# A nanobody against an HPt domain protein from Oceanospirillales

Target, an HPt domain-containing protein: MLNMEMLRDFFGDEGEIREVLAQFVETTDSDIQQLEQAIEERDIGQIAELAHRIKGASQVIGAADLVRAVGELEADARTHDDHCFDELYAALAETYRHVSEEIQSL

Starting nanobody (VHH): EVQLVESGGGLVQPGGSLRLSCVGSGRTLFLHHSGWYRQAPGQEPEFLARIRKSSSTRYADSVKGRFTISRDLAKSTVYLQMDYLKPEDTAVYYCNALDISDMVLAWGQGTQVTVSS

## The site

The site is mostly helical. The target presents two phenylalanines, F10 and F11, near the acidic D9 and E16, and a largely nonpolar patch formed by V20, Q23, F24, A57, Q59 and V60.

In the starting binder, H33, Y37, F47, R50 and L98 gather around the target's F10. The binder's R50, R52 and R58 hydrogen-bond to the target backbone between R8 and F11, while H33 and R52 engage the target's E16. From CDR3, I100, M103 and L105 cover the patch.

Numbering is sequential along each chain, with no antibody scheme applied. Substitutions are always in the binder, and each round starts from the best design so far, the reference. All structures and binding effects are model predictions, and experiments might show something different.

## Around the phenylalanine pair

Round 1 makes L98V in CDR3, and the prediction suggests better binding. Leucine touches the target's F10, F11 and V60, whereas valine keeps only F10 and V60. Its neighbours make up the difference: the binder's N96 reaches F10, and I100 reaches F11 and Q23. The shorter side chain probably lets the loop settle closer. This variant becomes the reference.

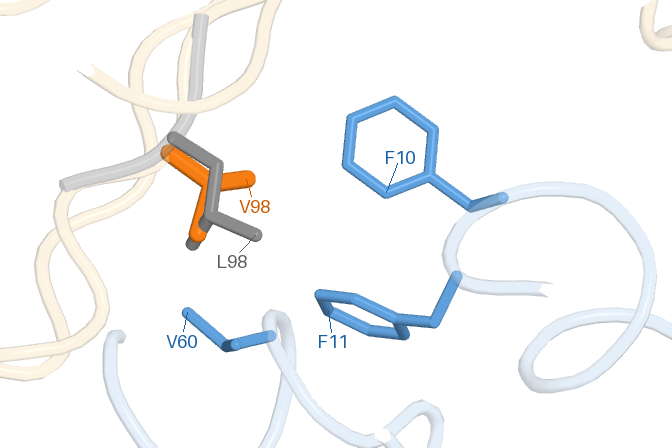
L98V beside target F10, F11 and V60, with the old side chain gray, the new one orange and target residues blue. Dashes in these pictures mark polar contacts in a single prediction; the text goes by what most predictions agree on, which may be fewer bonds.

In round 2, predicted binding after H33Y in CDR1 is better than the reference's. Like histidine, tyrosine lies against the target's F10 and F11 and hydrogen-bonds to E16. Its larger ring may suit the phenylalanines better while the hydroxyl satisfies the carboxylate. CDR3 contacts also shift, with M103 trading the target's V20 for T27, and I100 leaving F11 and Q23. Y33 is carried forward.

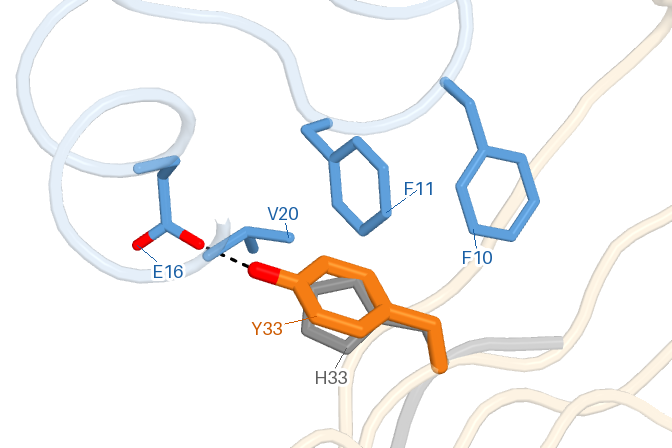
H33Y with target F10, F11, E16 and V20.

## The CDR2 edge and the CDR3 patch

Upon T28A, R52S and S54D in round 3, the complex is predicted to form about as readily. Position 28 stays clear of the target. S52 gives up the salt bridge to the target's E16, and D54 puts a like charge near that glutamate, while V98 picks up F11. Electrostatics at this edge seem to matter little, and the reference stays.

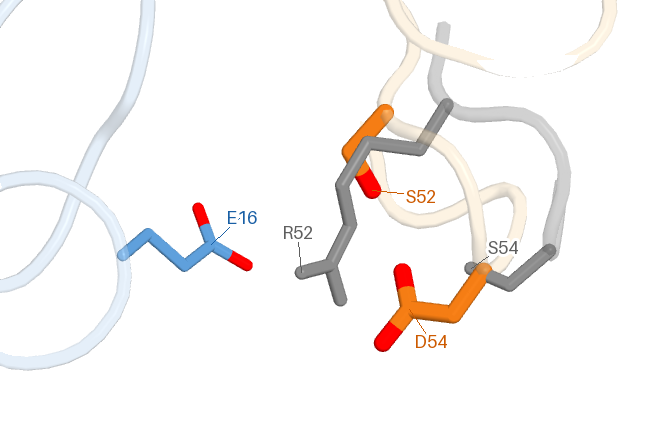
R52S and S54D near target E16.

For round 4's S101N, M103L and L105N variant, we'd expect far weaker binding. Position 101 only grazes the target's Q23 either way. L103 keeps T27 and A57 but loses methionine's contacts with Q23, F24 and V60, and the polar N105 meets V60 instead of Q59. Poorer nonpolar coverage is a plausible cause, though the three substitutions can't be separated.

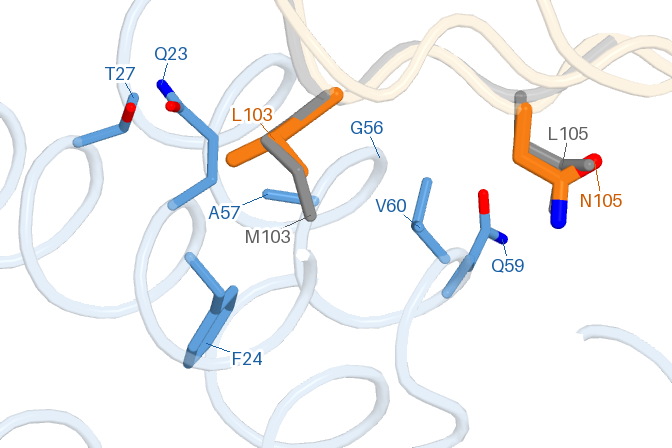
M103L and L105N against target Q23, F24, T27, G56, A57, Q59 and V60.

## CDR1 and CDR2 opposite F10 and E16

Modelling Y33D, G35K and R52F in round 5 suggests far poorer binding. The variant can't be placed reliably, so there are no new contacts to read. Aspartate would replace an aromatic ring with a negative charge near the target's E16, lysine could crowd F10, and phenylalanine can't form a salt bridge.

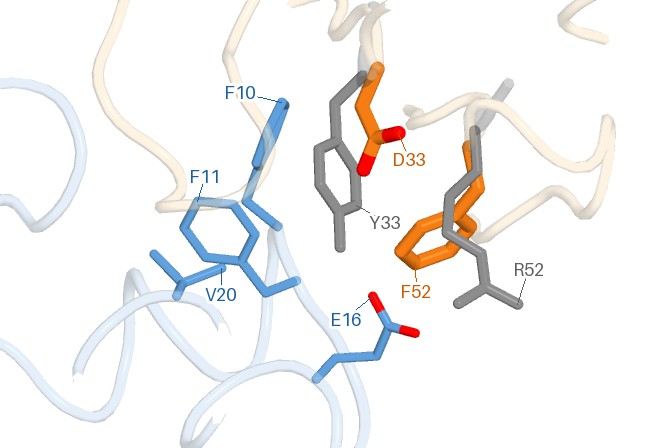
Y33D and R52F laid onto the reference pose, with target F10, F11, E16 and V20.

In round 6, computed binding after Y33I, R50H and N96P is far worse than the reference's, again without a trustworthy binding mode. All three original residues touch the target's F10. Isoleucine can't hydrogen-bond to E16, histidine may be too short for arginine's backbone bonds, and proline could distort the base of CDR3. Any of these might contribute.

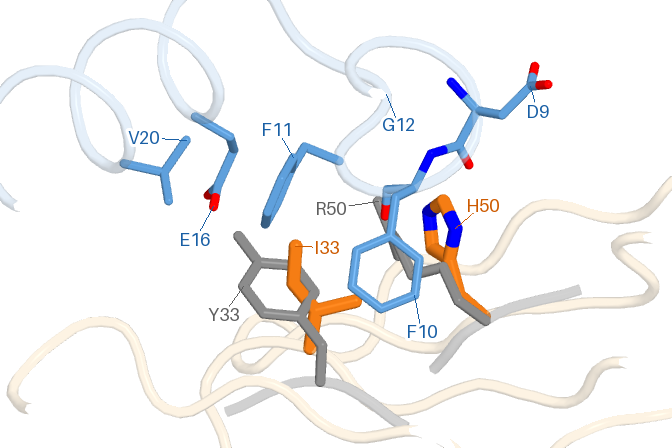
R50H and Y33I with target D9, F10, F11, G12, E16 and V20.

Upon S34N, R52S and M103I in round 7, the complex is predicted to form far less readily. N34 brushes the target's F10, S52 lets go of E16, and I103 keeps methionine's partners except T27. These modest changes don't explain so large a drop.

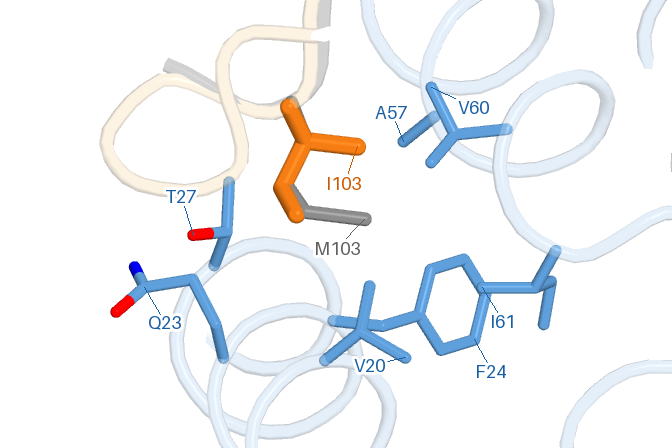
M103I among target V20, Q23, F24, T27, A57, V60 and I61.

Round 8 makes R52S alone, and we'd expect binding on par with the reference. The salt bridge to the target's E16 goes, but the binder's K53 forms another with E19. V98 also gains F11, and M103 loses T27. The arginine looks dispensable, perhaps because its neighbour compensates, which points to S34N or M103I in round 7. The reference keeps R52.

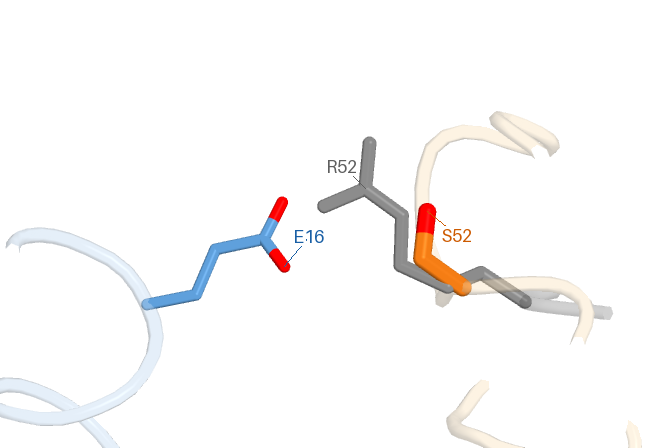
R52S near target E16.

Modelling Y33L, R50S and I100L in round 9 suggests far poorer binding. L33 still touches the target's F10 and F11 but has no hydrogen bond to E16. S50 bonds to the backbone of F10 but not F11, which R52 takes over, and L100 stays on V20. Nonpolar contacts largely survive, so I suspect the lost polar anchors at 33 and 50, though neither is isolated.

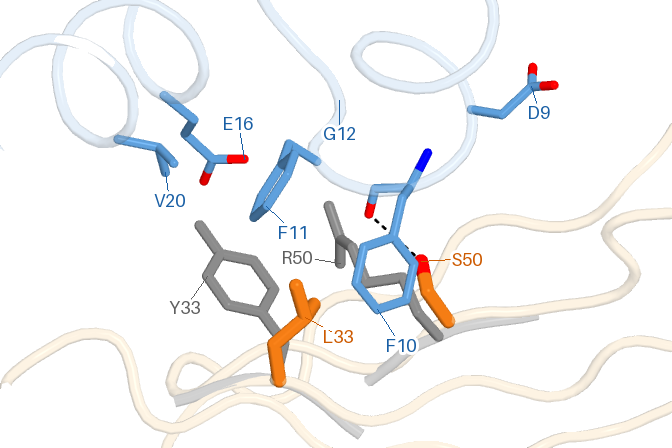
R50S and Y33L with target D9, F10, F11, G12, E16 and V20.

## Loop positions around the site

In round 10, predicted binding after S101K in CDR3 matches the reference's. Serine only skims the target's Q23, while K101 makes a backbone hydrogen bond to it. The added charge finds no partner, and the lysine isn't kept.

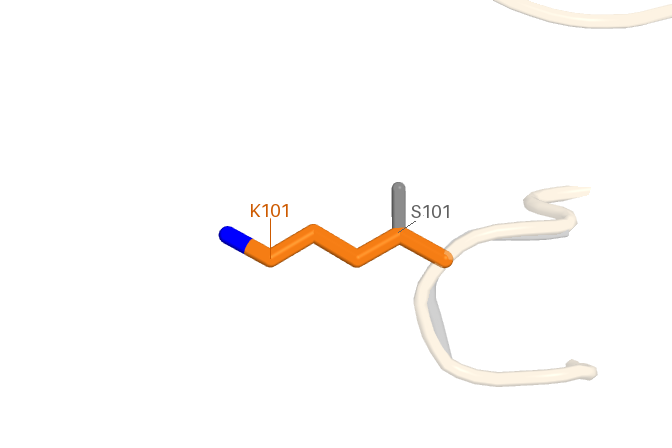
S101K, with no target residue close enough to draw.

Upon S55G in round 11, the complex is predicted to form about as readily. This CDR2 position has no lasting contact with the target as either residue. M103 slips off the target's T27 at no evident cost, and the reference is unchanged.

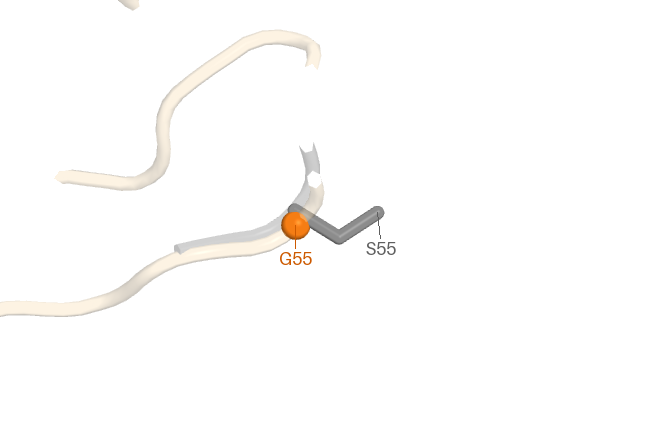
S55G, with no target residue in drawing range.

For round 12's Y33V, R50K and I100T variant, we'd expect far weaker binding, and no dependable pose emerges. Valine lacks tyrosine's ring and hydroxyl, and threonine offers the target's V20 less nonpolar surface. Lysine keeps the positive charge but lacks the guanidinium group that can donate several hydrogen bonds at once. Their individual shares are unknown.

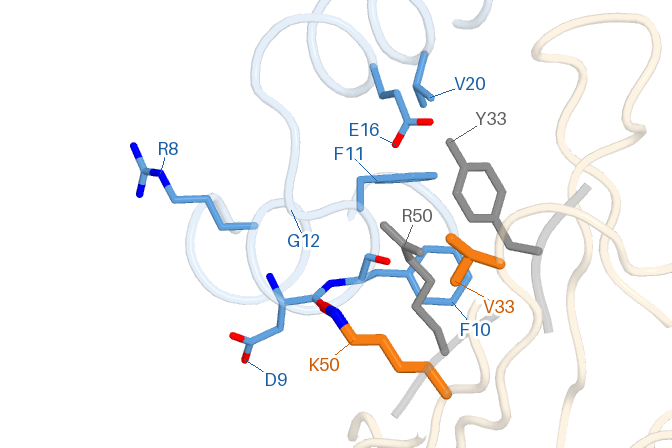
R50K and Y33V with target R8, D9, F10, F11, G12, E16 and V20.

Modelling L29I in round 13 suggests essentially unchanged binding. Neither isomer at this CDR1 position engages the target. Elsewhere L105 gains the target's V60, but the reference stays as it is.

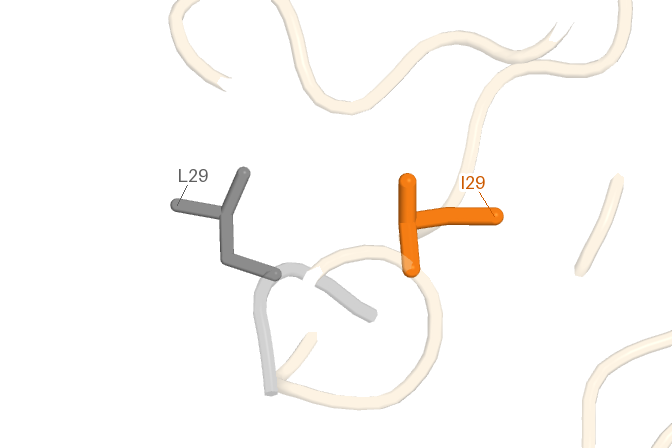
L29I, with no target residue near enough to show.

## CDR3 and the adjoining CDR1 strand

In round 14, computed binding after M103I alone is far worse than the reference's. Methionine spans the target's Q23, F24, T27, A57 and V60, whereas isoleucine here retains only Q23. A long, flexible chain apparently fits between these helices in a way that branched ones don't. That agrees with rounds 4 and 7, although isoleucine keeps more contacts in the latter.

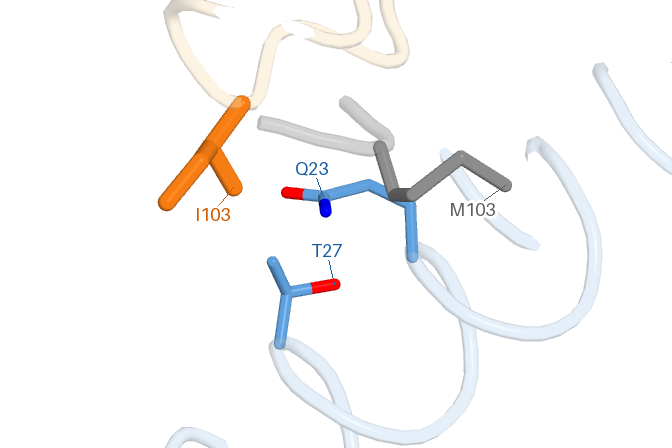
M103I with the old binder laid onto the new pose, beside target Q23 and T27.

Upon R52S, I100T and L105I in round 15, the complex is predicted to form more readily. T100 still meets the target's V20, and I105 touches V60 as well as Q59. S52 releases E16, K53 pairs with E19, S101 gains a backbone hydrogen bond to Q23, and M103 leaves T27.

R52S alone is neutral, so the gain probably involves the CDR3 pair, though neither can claim it individually. Since I100T is tolerated here, round 12's loss more likely comes from positions 33 and 50. All three substitutions enter the reference.

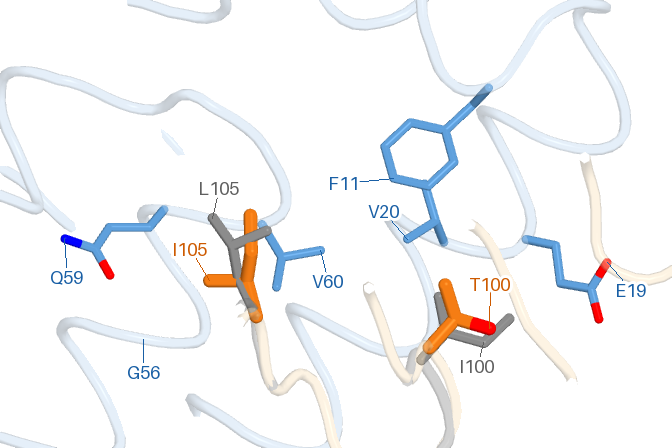
I100T and L105I with target F11, E19, V20, G56, Q59 and V60.

For round 16's V98I variant, we'd expect weaker binding than the new reference's. Both residues touch the target's F10 and V60, and I105 even gains G56, so the contacts don't account for it. With leucine also trailing valine, I infer that there is little room for an extra carbon. V98 stays.

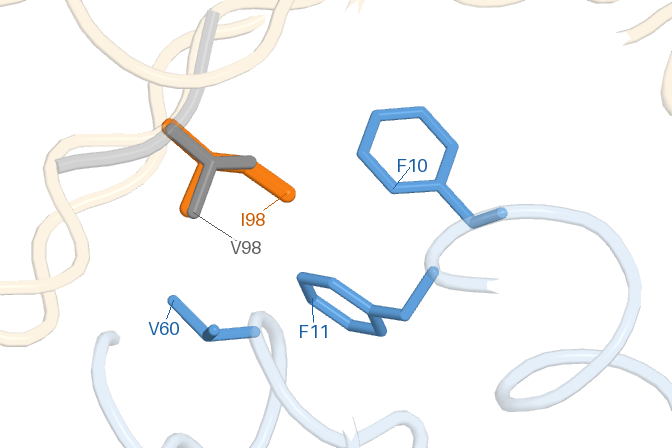
V98I beside target F10, F11 and V60.

Modelling S101T in round 17 suggests unchanged binding. The backbone hydrogen bond to the target's Q23 persists, and as with lysine, the side chain seems to matter little. Serine is retained.

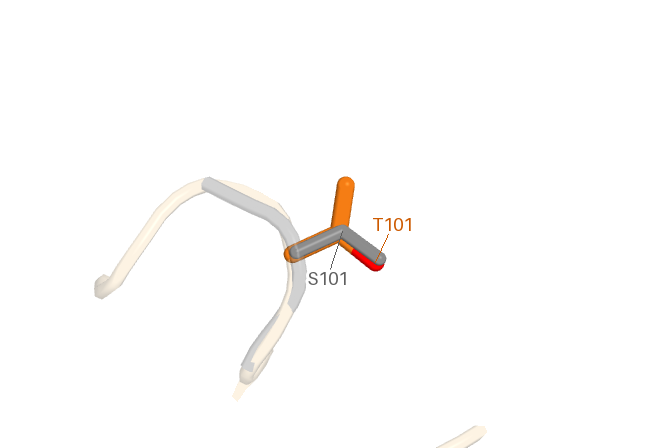
S101T, with no target residue close enough to draw.

In round 18, predicted binding after S34I is far worse than the reference's, and the complex can't be modelled with confidence. Serine scarcely touches the target's F10, so lost contact is an unlikely cause. A bulkier residue may disturb the strand carrying Y33, which would also fit the asparagine in round 7. S34 stays.

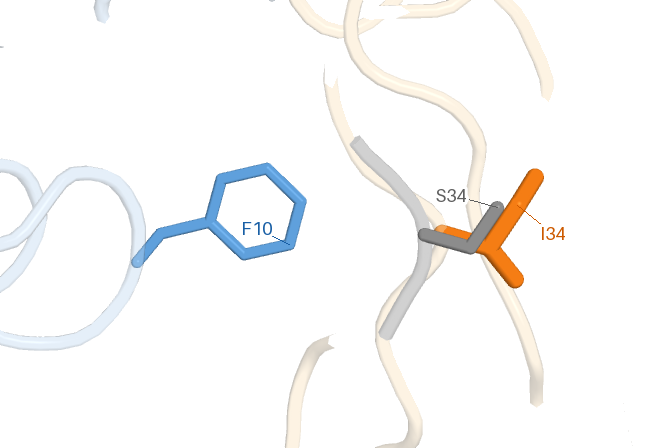
S34I laid onto the reference pose, near target F10.

## The resulting complex

The best design is that of round 15, carrying H33Y, R52S, L98V, I100T and L105I. It is predicted to bind far better than the starting nanobody, with a confidently modelled interface.

Final sequence: EVQLVESGGGLVQPGGSLRLSCVGSGRTLFLHYSGWYRQAPGQEPEFLARISKSSSTRYADSVKGRFTISRDLAKSTVYLQMDYLKPEDTAVYYCNAVDTSDMVIAWGQGTQVTVSS

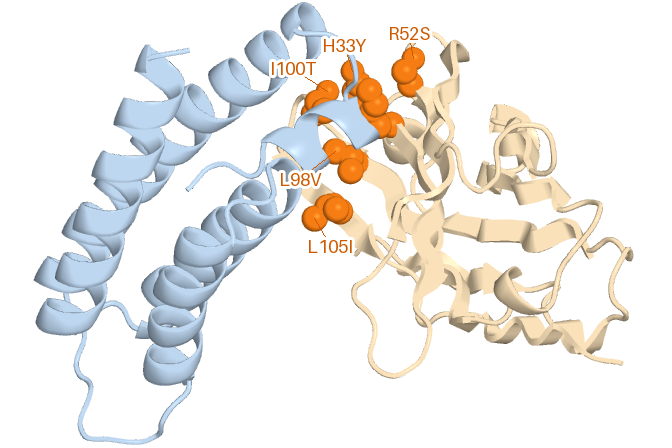
The final complex, with the target pale blue, the binder pale orange and side chains that differ from the start as orange spheres.

## What the target wants

The predictions favor enclosing the target's F10 with the binder's Y33, Y37, F47, R50, N96 and V98. Position 33 does best as an aromatic that also hydrogen-bonds to the target's E16, and 98 as a compact valine. R50 bonds to the backbone of F10 and F11 and, in the final complex, forms a salt bridge with E16, while R58 holds the backbone of R8 and D9. Every variant replacing Y33 or R50 fares far worse, though always with other substitutions present.

On the nonpolar patch, the predictions favor methionine at 103, reaching the target's V20, Q23, F24, A57 and V60. Isoleucine at 105 over Q59 and V60 works in combination with threonine at 100 against V20. Binder positions 28, 29, 52, 54, 55 and 101 tolerate the changes tried, with K53 pairing with the target's E19 in the final design.

The things to avoid, on these predictions, are a branched residue at 103, bulk at 34, anything larger than valine at 98, and stripping the hydrogen-bonding groups from 33 and 50.